# Fitting a nanobody to a Sphingomonas DUF2147 protein

The starting design is a nanobody of 122 residues, modelled against a DUF2147 domain-containing protein from Sphingomonas. It lies across a patch of the target's strands and the loops beside them, making contact through CDR2, CDR3 and part of its framework.

Target sequence: MPAMVVAYLFALAAQAAAPGIEGRWANPKRSVVMVIAPCGAQLCGTVEEASDKAKADARKGTAQLVGSQLLTEVRPVASGRWQGKLFVPDKRMRVTAKLQLTDAGQLKVSGCALGKSLCKTQVWTRQ

Starting nanobody: EVQLLESGGGEVQPGGSLRLSCAASGFTLSTAIMSWYRQAPGKQREWVSTILRSGVTNYAESVKGRFTISRDNAKNTLYLQMSSLRAEDTAVYYCAKYSLLKGRRGGLTASWGQGTLVTVKP

Folding the sequences together gives this model.
Amino acid sequence: MPAMVVAYLFALAAQAAAPGIEGRWANPKRSVVMVIAPCGAQLCGTVEEASDKAKADARKGTAQLVGSQLLTEVRPVASGRWQGKLFVPDKRMRVTAKLQLTDAGQLKVSGCALGKSLCKTQVWTRQ
Amino acid sequence: EVQLLESGGGEVQPGGSLRLSCAASGFTLSTAIMSWYRQAPGKQREWVSTILRSGVTNYAESVKGRFTISRDNAKNTLYLQMSSLRAEDTAVYYCAKYSLLKGRRGGLTASWGQGTLVTVKP
């Protein structure tokens, strides 16, 4: 193999090494569908669908829940774990997000306050 | 085979407008998550905008209100309408298609076009 071909193959392998959290996810109530996709070197979560009740509950923090980014600056921090920022529209808050992909293929999303000391977790299901 | 071909780049004055096109083949554009990225000389590739399969769009803060992503499903073509262009918008612009990886865990891989150069004159 020429050295240039080997270098190209190594670069591709590094990009595809681990299972990812990209895709469509529904919250526990299935009232919001969020798409996690690359937004540069990081990942972002954008609301694709929301129930009328979810939209109403969110109006304190956003006039347009569909299209809003609930997750920003999401990056891997360990195998199966990511960290970023979570927007909580009904409270007009941005908190630290911790994400964990479980062996069963579910996504644990934790919103953490007080420098990551106080967290609340939701389990999102892949669509 | 998936192919993405960008066009519409060129030189423009500050405050000007350009429309970039990305002609897609080998897949139906409306079934994919599509994005625009850009790379300025000496900088990392930067996300610009995404359109979801549903048609929902989102933008990087630096371009919000000035750029519009859209698609024409009949022509299988993705667009980026750029207005109020600034010197910092000078870059090679790439379209990207995200494909879901098959298997129990999902994930995405990207297919990239060759890029089209946009130069905003000082």
């Amino acid at each position: 193999m020429p050295a240039m071909v080997v270098a190209y193959l190594f670069a591709l392998a590094a990009q595809a090494a681990a299972p990812g959290i990209e895709g469509r996810w529904a919250n526990p109530k299935r009232s919001v569908v969020m798409v996690i996709a690359p937004c540069g070197a990081q990942l972002c979560g954008t609301v694709e669908e929301a129930s009328d009740k979810a939209k109403a509950d969110a109006r304190k923090g956003t006039a347009q829940l569909v299209g809003s980014q609930l997750l920003t600056e999401v990056r891997p921090v360990a195998s199966g774990r990511w960290q970023g920022k979570l927007f909580v529209p009904d409270k007009r808050m941005r908190v630290t997000a911790k994400l964990q992909l479980t062996d069963a293929g579910q996504l644990k999303v934790s919103g953490c306050a007080l420098g990551k000391s106080l967290c609340k977790t939701q389990v999102w299901t892949r669509q | 085979e998936v192919q993405l071909l960008e066009s519409g780049g060129g030189e423009v004055q500050p405050g000007g407008s350009l429309r970039l096109s990305c002609a897609a083949s080998g897949f139906t554009l409306s079934t994919a998550i599509m994005s625009w990225y850009r790379q300025a000389p000496g900088k990392q590739r930067e996300w610009v905008s995404t359109i979801l399969r549903s048609g929902v769009t989102n933008y990087a803060e630096s371009v919000k209100g000035r750029f519009t992503i859209s698609r024409d499903n009949a022509k299988n073509t993705l667009y980026l309408q750029m207005s109020s262009l600034r010197a910092e918008d000078t870059a090679v612009y790439y379209c990207a298609k995200y494909s879901l990886l098959k298997g129990r865990r999902g994930g995405l891989t990207a297919s990239w076009g060759q890029g089209t150069l946009v130069t905003v004159k000082p």

Numbering runs sequentially along each chain and follows no antibody scheme. In the binder's CDR2, L52 rests on target V35 and E48, S54 also meets target E48, and N58 hydrogen bonds to target T46. Binder R53 sits near target R24, another positive charge. In CDR3, Y98 lies against target P38, L108 covers target E22 and A37, and R105 hydrogen bonds to target T102 and R126. From the framework, Y37 and W47 meet target G40 and C39, respectively.

Every structure and every effect on binding here is a computed estimate, and none has been measured. Each trial adds mutations to the best binder so far, called the reference.

Trial 1. With Y98K and G106I applied, predicted binding is greatly reduced. In the reference, binder Y98 rests on target P38, while G106 only grazes target R126. The variant has no reliable pose, so its contacts are unknown. Lysine gives up an aromatic ring, a good partner for proline, and isoleucine restricts a flexible backbone. Either could be costly.

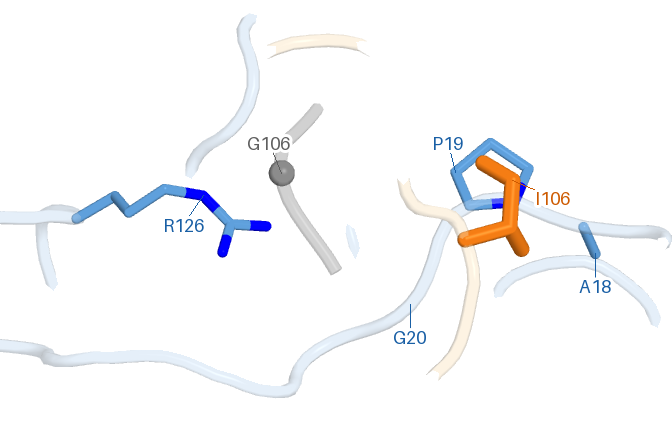
G106I near target P19, G20 and R126, with the variant laid onto the reference pose, the old side chain in gray, the new one in orange and target residues in blue. Here and below, any dashes link polar atoms that lie close in one sampled model; a bond that most other predictions lack is treated as absent in the text.

Trial 2. R105Q with G106V is predicted to be affinity-reducing. Binder R105 hydrogen bonds to the backbone of target T102 and uses its own backbone to bond with target R126. The variant cannot be placed with confidence, but the shorter, neutral glutamine may not reach as far, and valine may stiffen the loop beside it.

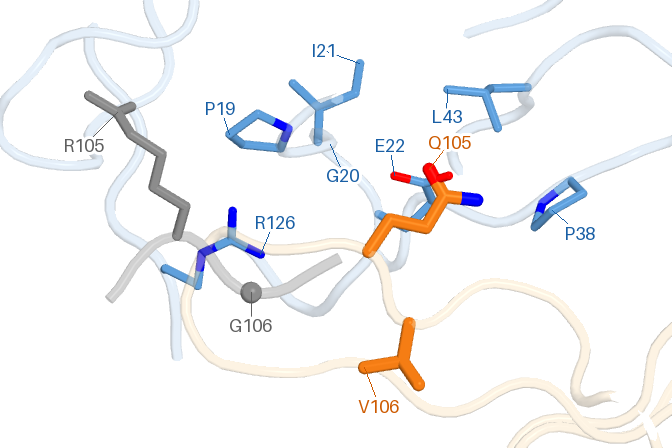
R105Q and G106V laid onto the reference pose, near target P19, G20, E22 and R126.

Trial 3. Modelled binding after N58K, Y98M and R105Y is far worse than that of the reference. These mutations replace the binder's amide at target T46, its ring at target P38 and its arginine at target T102. No convincing pose emerges, and with separate parts of the interface altered together, the loss cannot be assigned to any one.

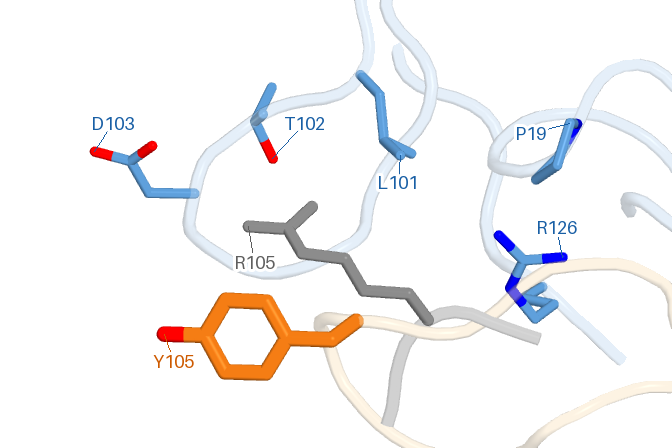
R105Y beside target P19, T102, D103 and R126.

Trial 4. With S54D and Y98I in place, binding is expected to fall sharply. The new arrangement is uncertain, but aspartate would put a negative charge where binder S54 touches the negative target E48. Isoleucine stays hydrophobic, though it lacks the flat face that tyrosine can offer target P38.

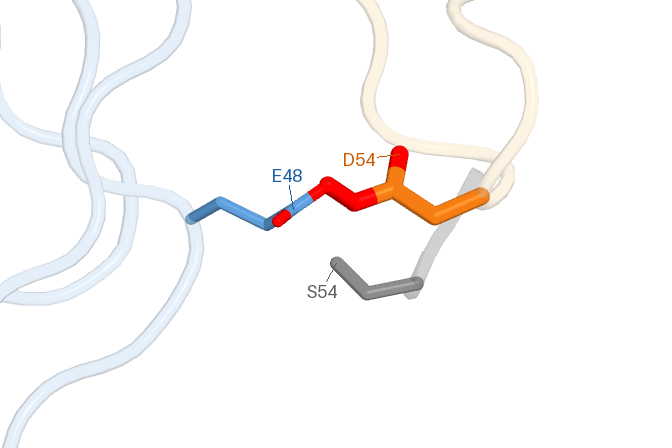
S54D next to target E48.

Trial 5. The combination of L52N, T57H and G107L is computed to be strongly affinity-reducing. Binder L52 leans on target V35 and E48, T57 brushes target G67, and G107 skims target G20, E22 and R126. The variant finds no dependable pose. Polar asparagine may suit the valine poorly, and leucine may not fit where glycine passes the target.

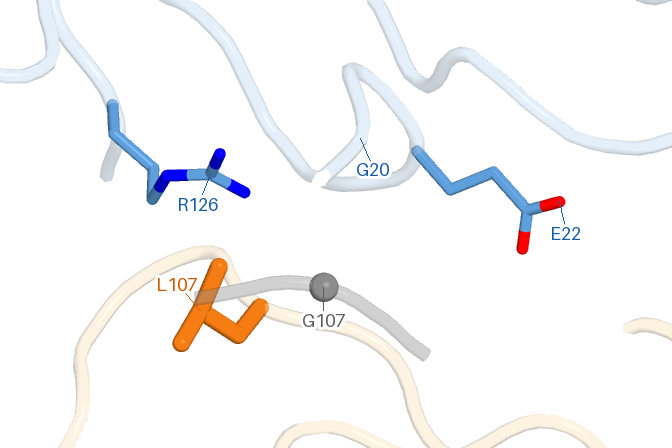
G107L with target G20, E22 and R126.

Trial 6. After S54N and G106D, predicted binding is much weaker than the reference's. Both mutations enlarge small binder residues, one against target E48 and the other just within reach of target R126. Aspartate could in principle pair with that arginine, but there is no trustworthy pose to support it. Crowding or lost backbone freedom may explain the result.

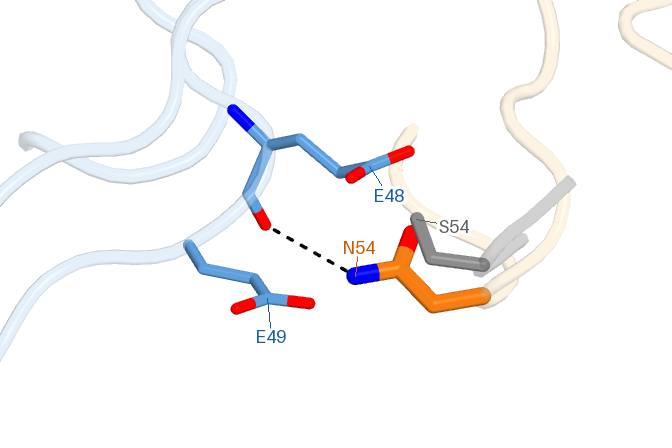
S54N beside target E48 and E49.

Trial 7. With L100F and T109N applied, predicted binding is enhanced, and this variant becomes the reference. Binder L100 hardly reaches target G23, whereas F100 spreads over target E22, G23, R24 and V35. Glycine leaves its backbone exposed, offering a plausible seat for a flat ring. Binder position 109 makes no lasting contact before or after, so F100 is the likelier contributor, though it is not tested alone.

The pose also shifts. Binder W47, L52 and V56 gain contact with target G40, T46 and G67, respectively. Meanwhile, binder R105 loses its backbone bond to target R126, and L108 leaves target A37.

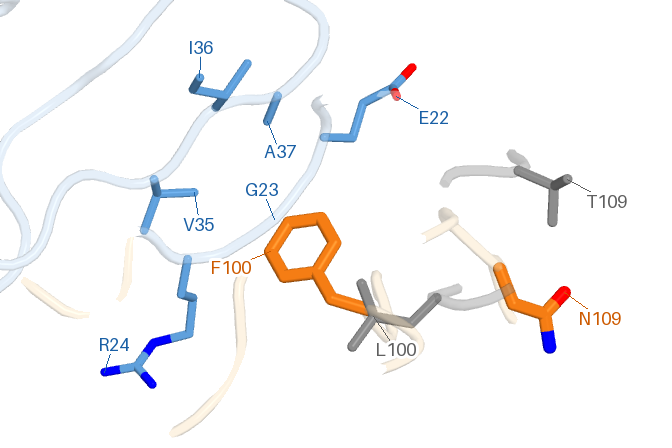
L100F and T109N, shown with target E22, G23, R24 and V35.

Trial 8. Together, I33F, F100A and L108V are predicted to lower affinity. Binder I33 only brushes target V35, while F33 presses on target E22, V35, A37 and P38 in a different pose. However, A100 keeps just a faint touch on target E22, and V108 trades packing against target E22 and P38 for glancing contact with target G40 and A41. The new CDR1 ring apparently cannot make up for what CDR3 gives away.

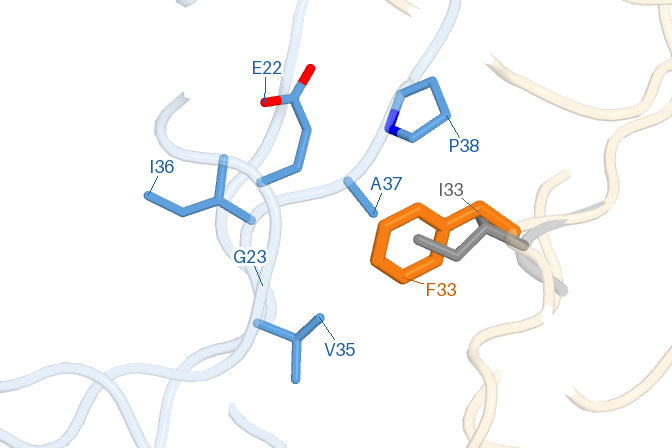
I33F near target E22, V35, A37 and P38, with the old binder laid onto the new pose.

Trial 9. Binding after F100D and K102Y is expected to be far poorer than that of the reference. The variant's placement is unresolved, but aspartate removes the ring over target G23 and would bring a negative charge toward target E22. Binder K102 has only a marginal contact with target Q127, so the tyrosine's role is harder to judge.

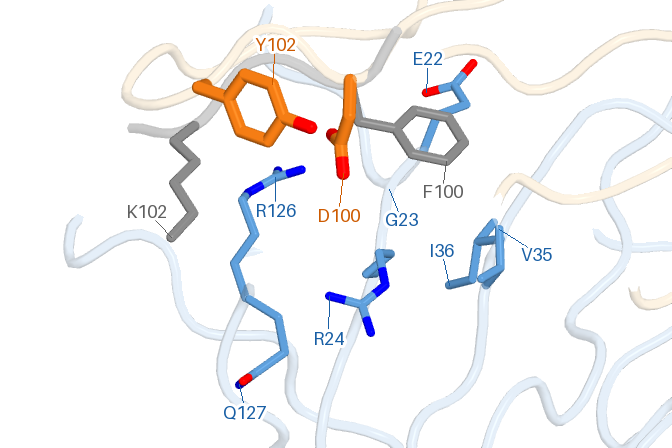
F100D and K102Y, shown with target E22, G23, R24 and Q127.

Trial 10. With L101G and R104P applied, modelled binding is greatly enhanced, and both mutations join the reference. Binder position 101 grazes target R126 before and after. Binder R104 bonds to the backbone of target D103 and lies against target D103 and A104, while proline keeps only the A104 contact. Binder F100 also slips off target V35. These contacts do not explain the gain. Glycine permits unusual turns and proline restricts the backbone, so the pair may help CDR3 adopt a suitable shape.

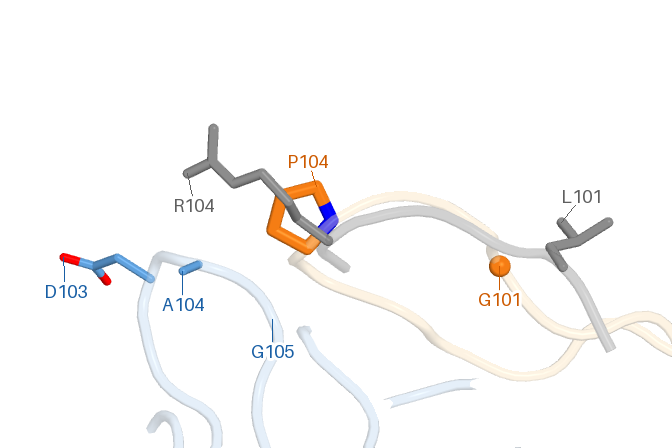
R104P and L101G, shown with target D103, A104 and G105.

Trial 11. L52F with K102S is computed to be affinity-reducing. Binder L52 touches target V35, T46 and E48, and phenylalanine loses the E48 contact. Binder position 102 has no stable contact in either form. Elsewhere, binder V56 gains target V66, but R105 loses a hydrogen bond to the backbone of target A17, and G107 loses its backbone bond with target G20. Either mutation may disturb how CDR3 sits.

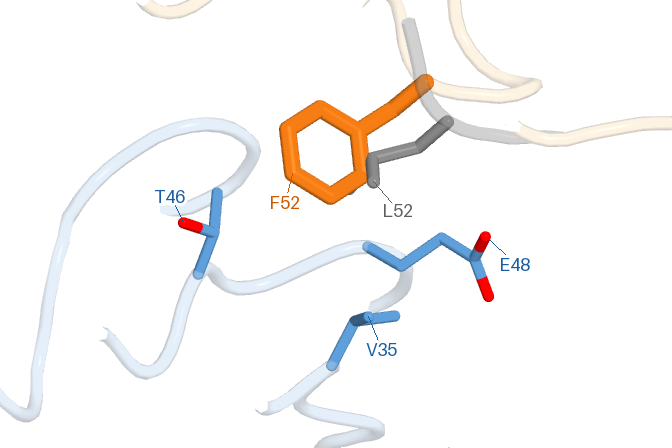
L52F among target V35, T46 and E48.

Trial 12. After S54T and Y98K, predicted binding falls far below the reference's. Threonine adds a methyl group where binder S54 meets target E48, and lysine replaces the ring on target P38 with a flexible, charged chain. No reliable pose is found. Y98K also features in the large loss of trial 1, which casts suspicion on it without isolating it.

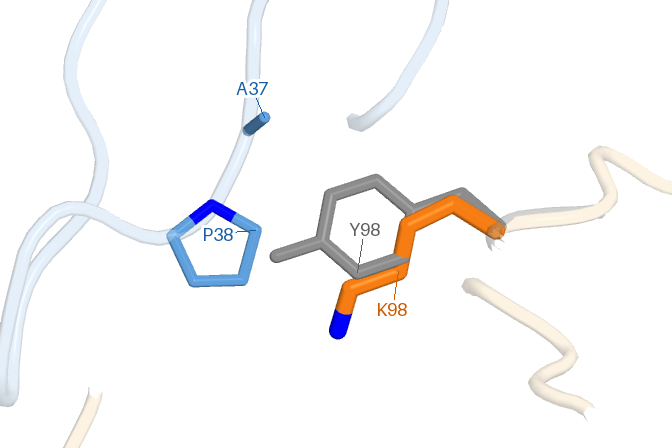
Y98K laid onto the reference pose, beside target A37 and P38.

Trial 13. With N58Y and R105Y in place, binding is expected to be much reduced. Binder N58 hydrogen bonds to target T46. R105 now lies along target P19 and bonds to the backbone at target A17 and G20. The variant's contacts cannot be read with confidence, but bulky rings probably struggle to reproduce the hydrogen bonding of a compact amide and a long arginine.

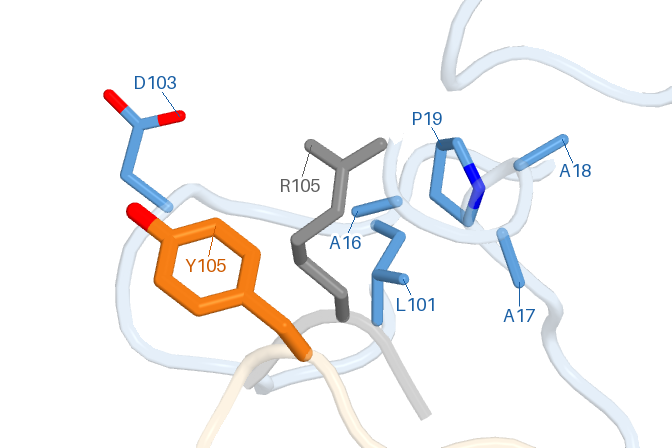
R105Y laid onto the reference pose, near target A17, A18 and P19.

Trial 14. The set L52V, S54R and Y98F is predicted to cut affinity severely. Valine shortens the binder's reach toward target V35, T46 and E48, and phenylalanine removes the hydroxyl from the ring at target P38. Arginine might seem a natural partner for target E48, but it is far larger than serine. With no settled pose, there is no evidence that a salt bridge forms.

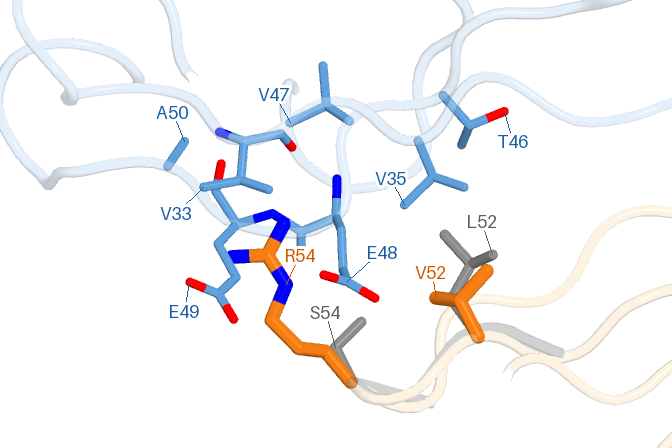
L52V and S54R laid onto the reference pose, near target V35, T46 and E48.

Trial 15. Modelled binding after R53S and F100A is far worse than that of the reference. Serine removes the like-charge pairing with target R24, but binder R53 also packs against that residue and bonds through its backbone to target E48. Alanine strips the ring from target E22 and G23. The new pose is uncertain, though lost packing may outweigh any relief from repulsion.

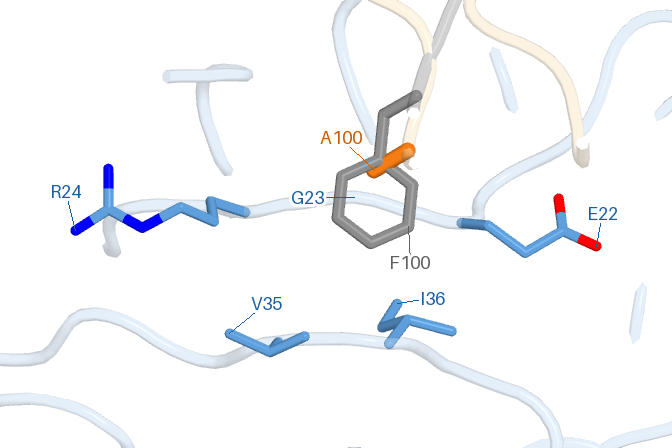
F100A with target E22, G23 and R24.

Trial 16. With I33V, N58Q and S99D applied, predicted binding improves, and all three mutations enter the reference. Binder Q58 keeps the hydrogen bond to target T46 and adds packing against it, plausibly through its extra methylene group. V33 gives up the contact that I33 makes with target V35, and binder position 99 has no steady contact either way. Q58 offers the most visible explanation, but the other mutations may act through loop shape.

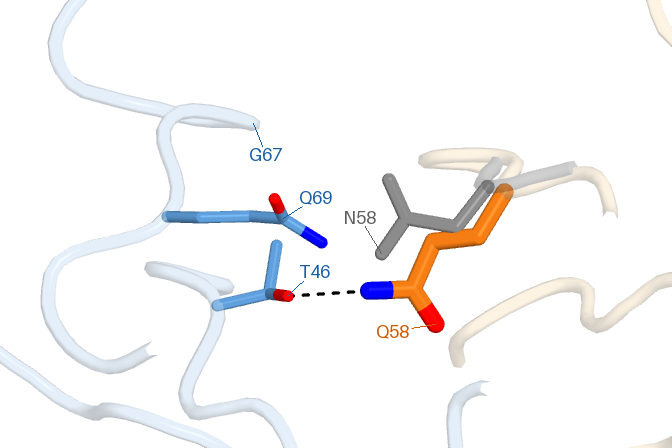
N58Q beside target T46, G67 and Q69.

Trial 17. Y98N with G107K is computed to be strongly affinity-reducing. Binder Y98 covers target A37 and P38, whereas asparagine scarcely reaches the proline. G107 shares a backbone hydrogen bond with target G20, while lysine merely brushes target E22 despite their opposite charges. The pose shifts, taking binder R105 off target P19 and L108 off target E22, which suggests a wider loosening of CDR3.

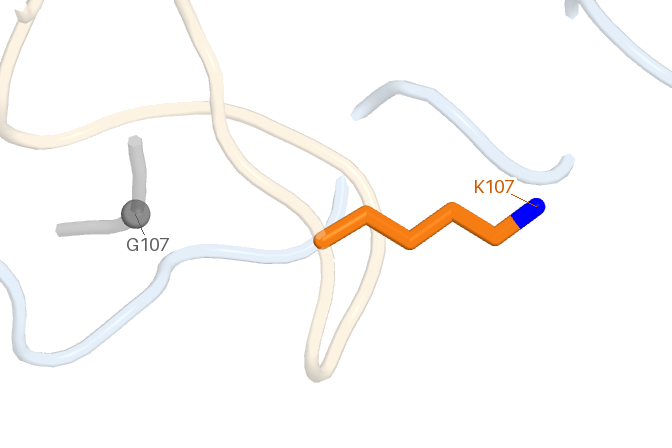
G107K with the old binder laid onto the new pose and no target residue close enough to draw.

The best design overall comes from trial 16. It carries I33V, N58Q, S99D, L100F, L101G, R104P and T109N. Its interface is modelled with confidence, and it is predicted to bind far better than the starting nanobody.

Final nanobody: EVQLLESGGGEVQPGGSLRLSCAASGFTLSTAVMSWYRQAPGKQREWVSTILRSGVTQYAESVKGRFTISRDNAKNTLYLQMSSLRAEDTAVYYCAKYDFGKGPRGGLNASWGQGTLVTVKP

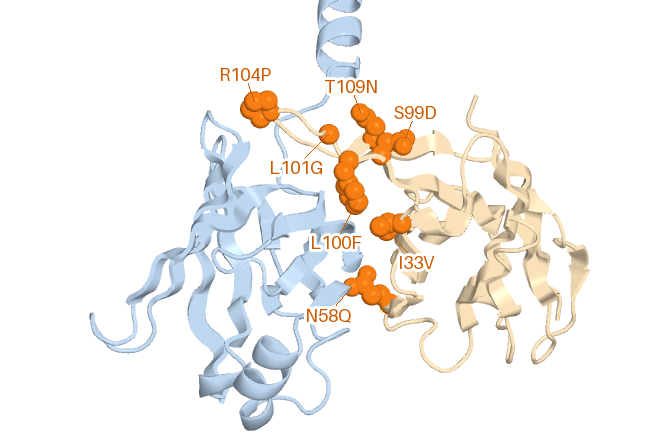
The final complex, with the target in pale blue, the binder in pale orange and the side chains that differ from the start as orange spheres.

What does this target want from a binder? In CDR3, the predictions favor aromatic rings against its strands, with Y98 on target A37 and P38 and F100 on target E22 and G23. Binder L108 adds packing against target E22 and P38. They also favor a loop that lays R105 along target P19 and lets the backbones of R105 and G107 bond with target G20. The preferred loop has glycines at 101, 106 and 107 and proline at 104.

In CDR2, the predictions favor a medium hydrophobic side chain at 52, with leucine spanning target V35, T46 and E48. A small serine at 54 suits target E48, and an amide at 58 bonds to target T46. Binder R53 against target R24, V56 on target G67 and framework W47 on target C39 and G40 complete the interface.

The predictions disfavor variants that replace binder L52, S54, Y98 or R105, remove the ring at 100, put lysine or tyrosine at 58, or add side chains at 106 or 107. Variants that introduce an opposite charge near target E22, E48 or R126 also fare poorly. Because every trial combines mutations, these preferences describe the combinations more firmly than any single residue.